Substitutions in a nanobody directed at a BolA/IbaG family protein

A helical tyrosine stood out in the site studied on the target, a BolA/IbaG family iron-sulfur metabolism protein. Around it lay two leucines, several charged side chains and a loop histidine. Binding was never measured, and all structures and effects described here were computed predictions.

Target: MTPVEITALIRRALPDAHVEAFDRTGTHDHYNLKIISKGFAGLAPLDRHRLVYKALGEALDDGRLHAVELITQTPDVM

Starting nanobody: QVQLVESGGGLVQTGDSLRLSCAASGRTSDLRIMGWFRQAPGKERELVAAIRLKNGRTYYADFAKGRFTISRDNAKNMLYLRMSSLKPEDTAVYYCAAADYSPNPYYSELYDYWGQGTQVTVSS

Backbone model:
Amino acid sequence: MTPVEITALIRRALPDAHVEAFDRTGTHDHYNLKIISKGFAGLAPLDRHRLVYKALGEALDDGRLHAVELITQTPDVM
Amino acid sequence: QVQLVESGGGLVQTGDSLRLSCAASGRTSDLRIMGWFRQAPGKERELVAAIRLKNGRTYYADFAKGRFTISRDNAKNMLYLRMSSLKPEDTAVYYCAAADYSPNPYYSELYDYWGQGTQVTVSS
Repeated sequence: MTPVEITALIRRALPDAHVEAFDRTGTHDHYNLKIISKGFAGLAPLDRHRLVYKALGEALDDGRLHAVELITQTPDVM
Repeated sequence: QVQLVESGGGLVQTGDSLRLSCAASGRTSDLRIMGWFRQAPGKERELVAAIRLKNGRTYYADFAKGRFTISRDNAKNMLYLRMSSLKPEDTAVYYCAAADYSPNPYYSELYDYWGQGTQVTVSS
């Protein structure tokens, strides 16, 4: 699964999301993701992660993604 | 709600095998992942193994690879952990856990449902 495809899934839940995707293993299924969105404002850290994992759930369930690590941030200017 | 009940713990000797069972009840059709965690005294709770319920993909801690096998009964609502070549460092309380979404399986704080735990003690 490519970074462009990952970004598209996340943007279904977080339309303003900026996604930096790092392929940890070179196998296109293990990523470190840094996600910046205004949609994280007012959410506790675990709730931000739950939102992203739900948005990626289709790919996690069908095996296009194996493992994903998250860093979630709000933008500097809200 | 979902209830999880572990069984099969006990006192065994180094080199023994043991099978843990977890019975799930309640709203189990919504579950997306199940797993086993363990906690030894003075240590943090850590993943042993997990399984994604929709595609069957498994995840193992490094210490479990080659010794432990997670499986789910085809009759559903049962999760198993077969442990072989047990060592004293495997001594811990073992917990069954589940979530109704697809988290990173290694982080215990992302699982919603937990059993009461079953003690495994491995003597030298």

Numbering ran sequentially along each chain, without an antibody scheme. Every substitution was in the nanobody, and each mutant was made from and compared with the reference, the best design up to that point.

(1) I33V changed a CDR1 residue with no steady target contact, and P103G a CDR3 proline that grazed target Tyr53. The mutant showed a predicted gain in affinity and became the reference. Neither position gained contacts, but nanobody Arg52 acquired a hydrogen bond to the target's His66 backbone, against whose residue nanobody Tyr59 stopped packing. The loops may have settled differently, though neither substitution could be credited alone.

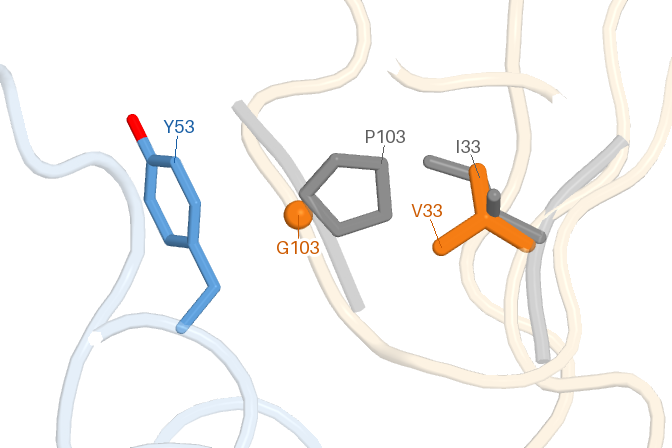
P103G and I33V with target Tyr53, showing old side chains in gray, new ones in orange and target residues in blue. These views use one predicted model apiece and draw its polar contacts as dashes; the description keeps to bonds found in a majority of the models.

(2) S102R and Y107H altered two CDR3 residues: Ser102 had touched target Leu60 and hydrogen-bonded to Asp61, and Tyr107 had bonded to target Glu69. Predicted binding was judged far worse. His107 kept the Glu69 bond, and Arg102 formed a salt bridge with Asp61 while nanobody Arg32 lost its own. The arginines may have competed for one carboxylate.

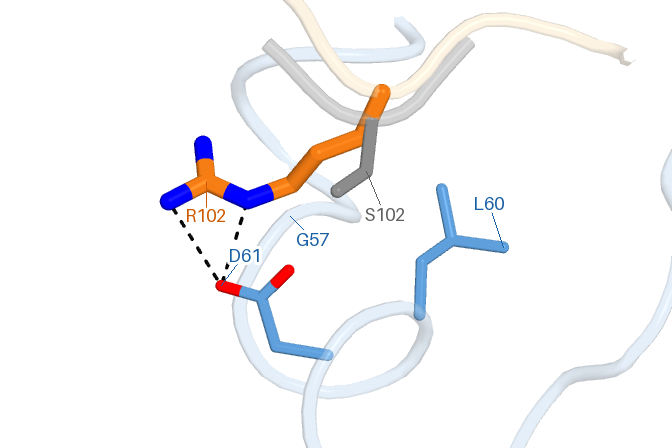
S102R with target Gly57, Leu60 and Asp61.

(3) Y107F removed the hydroxyl facing target Glu69, and D112S removed a CDR3 salt bridge with target Arg50. The computed effect on binding was strongly unfavorable. Neither new residue held a steady contact, so the loss of two polar anchors together was a plausible cause.

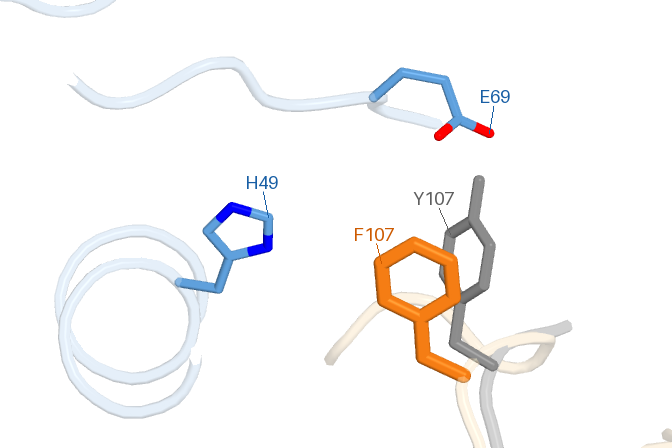
Y107F with target His49 and Glu69.

(4) R52D replaced the CDR2 arginine touching target Leu60 and His66, and N104Y the CDR3 asparagine contacting target Tyr53, Val68 and Glu69. Predicted affinity fell sharply, and no reliable pose emerged. An acid near target Asp61 or a bulky ring at position 104 could have been responsible.

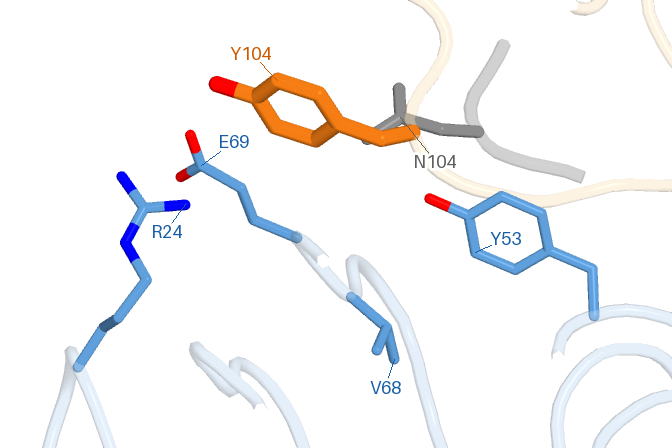
N104Y with target Arg24, Tyr53, Val68 and Glu69.

(5) Y101R and L110R changed two CDR3 residues flanking target Tyr53; Tyr101 had also contacted target Arg50 and Lys54, and Leu110 target Leu46. Modelled binding was rated far worse, and the nanobody could not be placed with confidence. The arginines probably sacrificed hydrophobic packing while bringing positive charge to a basic stretch of helix.

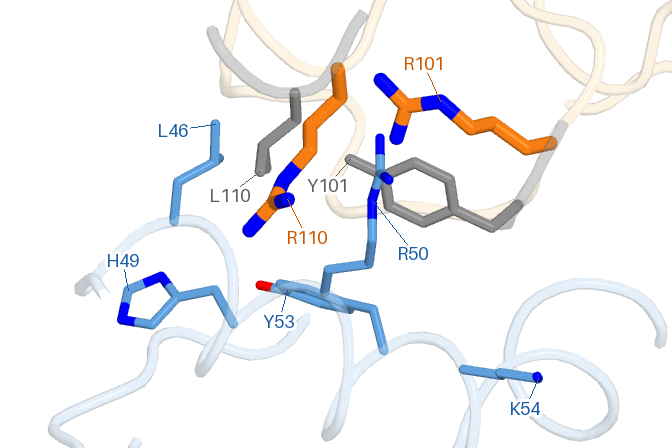
L110R and Y101R with target Leu46, His49, Arg50, Tyr53 and Lys54.

(6) R57N replaced a CDR2 arginine bonded to target His66, while N104R replaced the asparagine contacting target Tyr53, Val68 and Glu69. The predicted effect was highly unfavorable, leaving the pose uncertain. Arginine may have been too long for position 104 despite the nearby acid, although the substitutions were not separated.

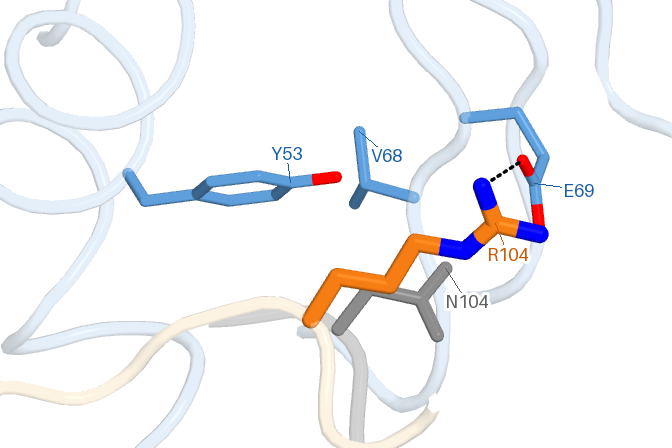
N104R with target Tyr53, Val68 and Glu69.

(7) T58I changed a CDR2 residue without steady contacts, and Y107R the tyrosine bonded to target Glu69. Computed affinity rose, and this mutant became the reference. Arg107 packed against and hydrogen-bonded to target His49 instead, while nanobody Asn104 lost its bond to the target's Val68 backbone. The new His49 contact was a likely contributor, but an indirect effect of Ile58, which made no steady contact, remained possible.

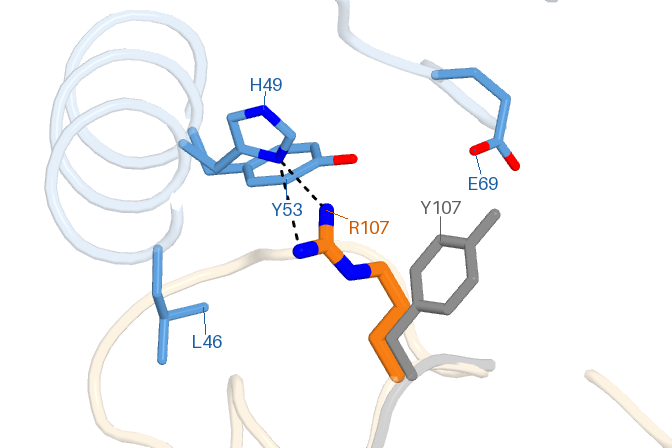
Y107R with target Leu46, His49, Tyr53 and Glu69.

(8) R52P removed the arginine contacting target Leu60 and His66, and G103Y enlarged the glycine beside target Tyr53. Predicted binding was judged much worse, with no dependable pose. Proline may have distorted CDR2 besides removing its arginine contacts, or tyrosine may have crowded CDR3.

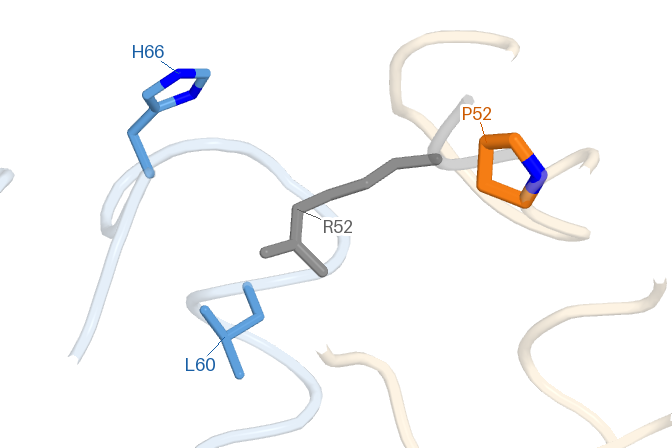
R52P with target Leu60 and His66.

(9) S102A removed the hydroxyl bonded to target Asp61, and L110I reshaped the side chain resting on target Leu46 and Tyr53. The modelled effect on binding was strongly unfavorable. Ala102 still touched Leu60, but Ile110 only brushed Tyr53, and nanobody Arg107 left target His49. Poorer packing by the beta-branched isoleucine may have compounded the lost hydrogen bond.

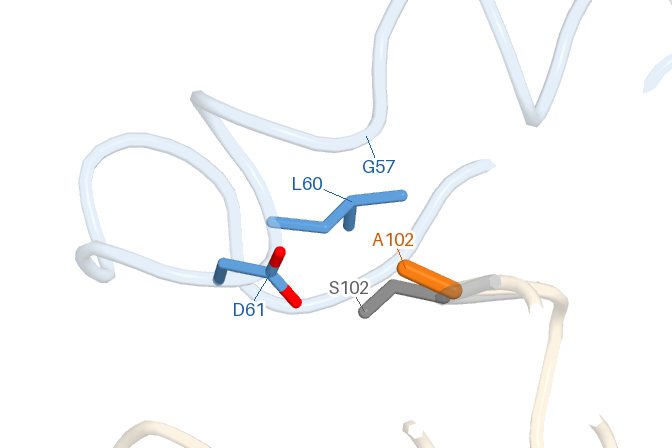
S102A with target Gly57, Leu60 and Asp61.

(10) S102I alone replaced the serine contacting target Leu60 and Asp61. Predicted affinity was roughly level with the reference, which was retained. Ile102 grazed target Tyr53 and Leu60, and several neighboring contacts lapsed, but nanobody Tyr101 reached Gly57 and Leu60 and bonded to Asp61. This rearrangement apparently compensated, suggesting that the serine's hydrogen bond was replaceable.

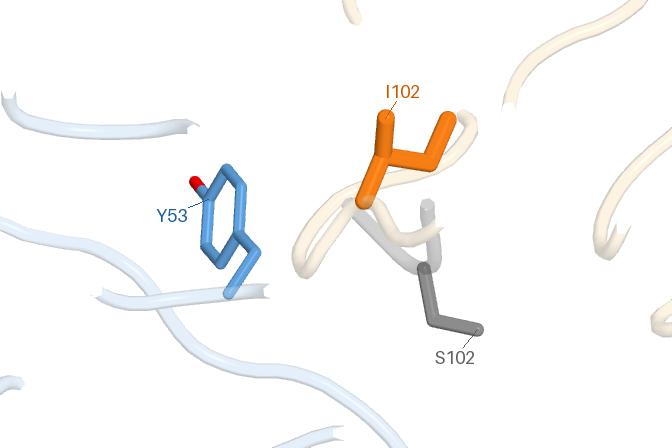
S102I with target Tyr53, the old binder being laid onto the new pose.

(11) E109D shortened a CDR3 glutamate lying against target Leu46. Computed binding was judged about equivalent, and the reference stood. Asp109 preserved the charge and the contact, which may explain the tolerance, although nanobody Arg107 and Leu110 each lost some packing.

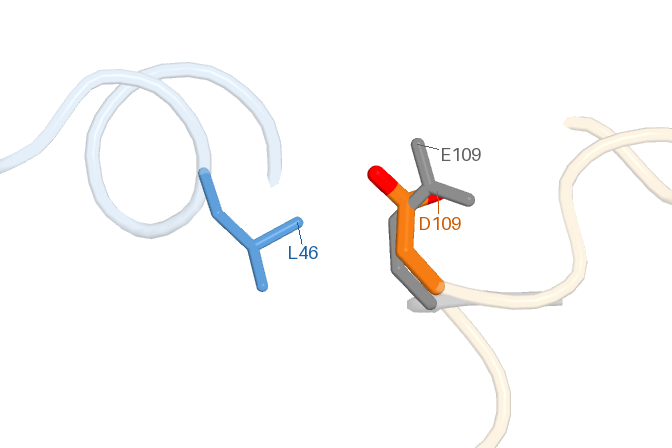
E109D with target Leu46.

(12) Y59E replaced the CDR2 tyrosine hydrogen-bonded to the target's His66 backbone. The predicted effect was unfavorable. Glu59 made no steady contact, and packing by nanobody Arg52 and Asn104 also diminished. Glutamate was probably a poor partner for a backbone group suited to the tyrosine hydroxyl.

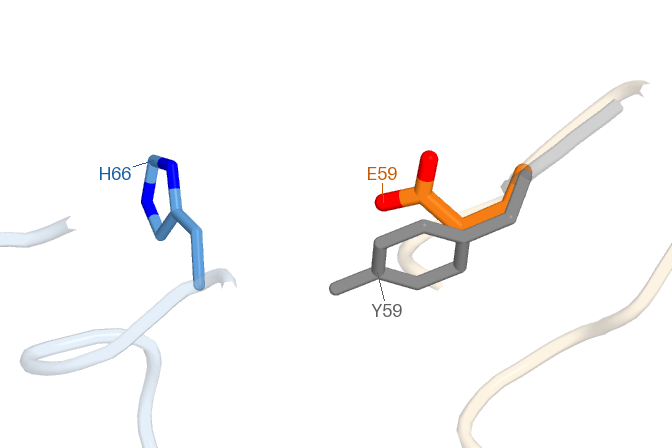
Y59E with target His66.

(13) Y59S put a smaller residue in place of the same tyrosine, the partner of target His66. Modelled affinity fell relative to the reference. Ser59 made only a glancing contact with His66, suggesting that a hydroxyl needed the ring's reach to be useful.

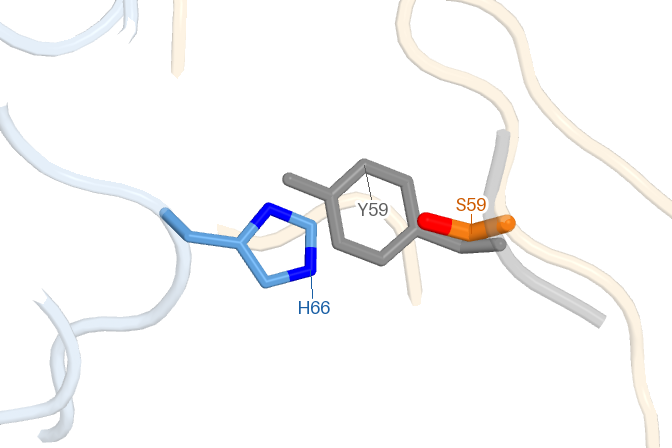
Y59S with target His66.

(14) Y101N removed the ring lying against target Arg50, Tyr53 and Lys54, while D112N neutralized the partner of Arg50. Predicted binding was rated far worse, and no trustworthy pose remained. Losing aromatic packing and a salt bridge together probably undid the grip on this helix.

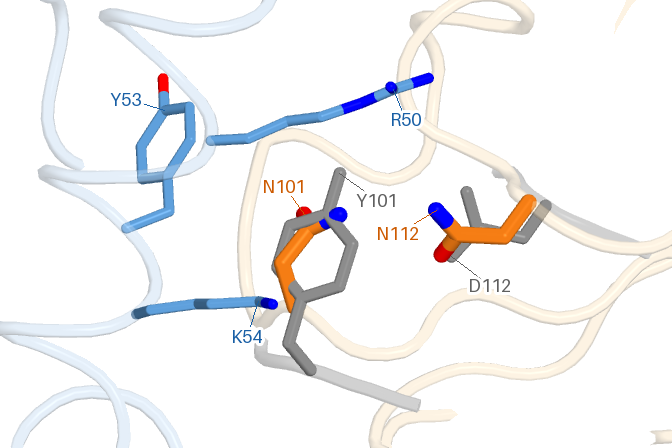
Y101N and D112N with target Arg50, Tyr53 and Lys54.

(15) N104E replaced the asparagine that packed against target Tyr53 and bonded to Glu69. The computed effect on binding was unfavorable. Glu104 touched Tyr53 and Ala67 and bonded to the Val68 backbone, but lost the Glu69 bond. Repulsion between the acids may have added to the cost of a longer side chain.

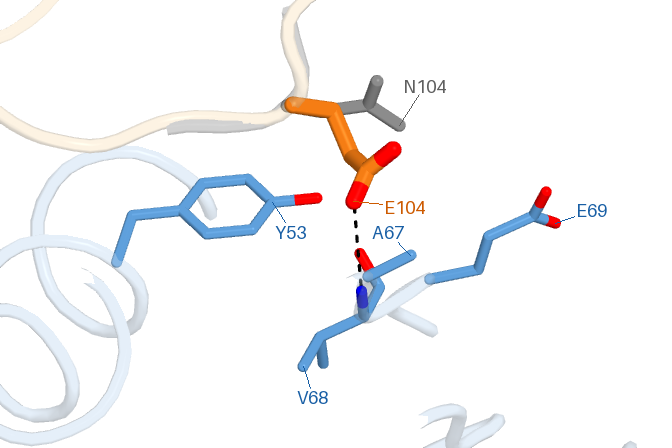
N104E with target Tyr53, Ala67, Val68 and Glu69.

(16) R52G removed the side chain contacting target Leu60 and His66, and S102T added a methyl group beside target Leu60 and Asp61. Predicted affinity dropped steeply, and the pose was unresolved. Since position 102 had tolerated isoleucine, the loss of Arg52 was the likelier cause.

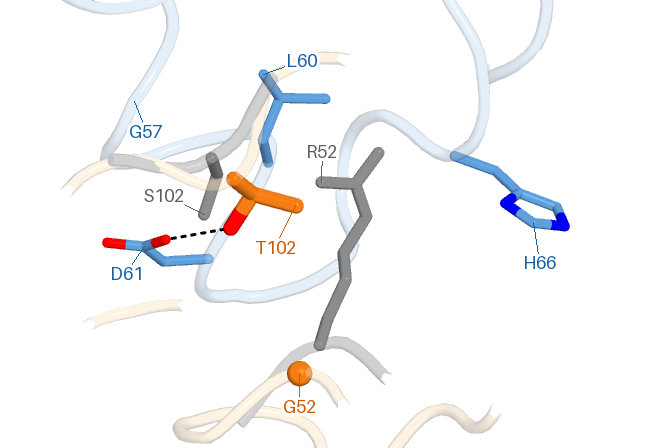
S102T and R52G with target Gly57, Leu60, Asp61 and His66.

(17) R57S shortened the CDR2 arginine that packed against and hydrogen-bonded to target His66. Modelled binding was judged better, and the mutant became the reference. Ser57 scarcely touched His66, so the contacts did not explain the gain. The result did point to N104R as the likelier liability in mutant 6.

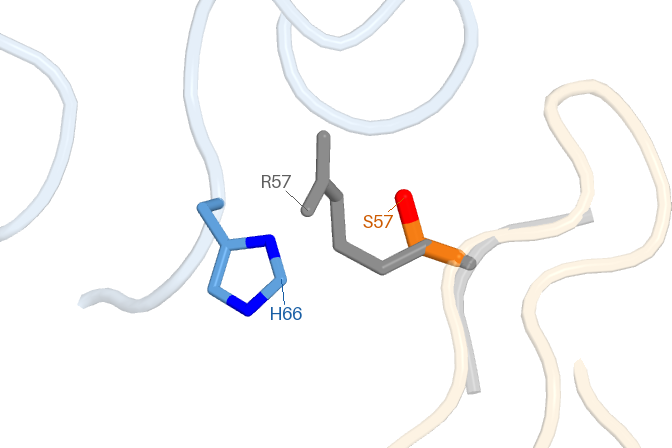
R57S with target His66.

Mutant 17 was the best design overall. It carried I33V, R57S, T58I, P103G and Y107R, had a confidently modelled interface, and was predicted to bind far better than the starting nanobody.

Final nanobody: QVQLVESGGGLVQTGDSLRLSCAASGRTSDLRVMGWFRQAPGKERELVAAIRLKNGSIYYADFAKGRFTISRDNAKNMLYLRMSSLKPEDTAVYYCAAADYSGNPYRSELYDYWGQGTQVTVSS

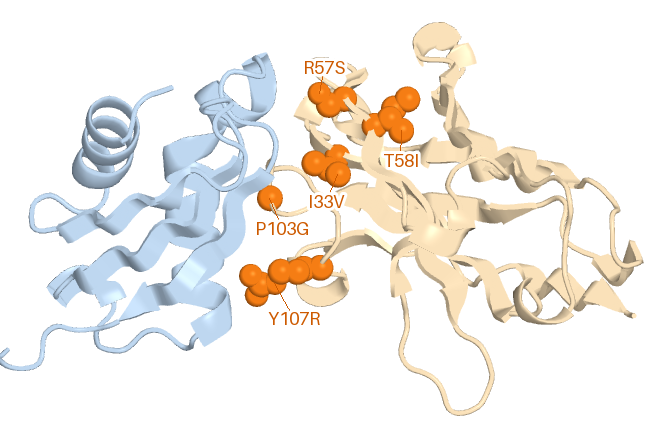
The final complex, with the target in pale blue, the binder in pale orange and side chains differing from the start as orange spheres.

On the target's Leu46, Arg50, Tyr53 and Lys54, the predictions favored a nanobody presenting an aromatic ring at 101, leucine at 110 and an acid at 112, although these positions were only changed in paired substitutions. Either acid served at 109. Target Glu69 suited a compact, neutral asparagine at 104, and target His49 an arginine at 107. Around target Leu60, Asp61 and His66, the predictions favored Arg52 and Tyr59 for backbone hydrogen bonds, supported by the untested nanobody residues Arg32, Lys54 and Asn55. Serine was preferred to arginine at 57, and serine or isoleucine served at 102.

The predictions argued against removing Arg52 or Tyr59, enlarging or charging position 104, and placing arginines at 101 and 110 beside the basic helix. They also cautioned against simply adding contacts, since a new salt bridge appeared in a much poorer mutant and giving up a hydrogen bond accompanied a predicted gain.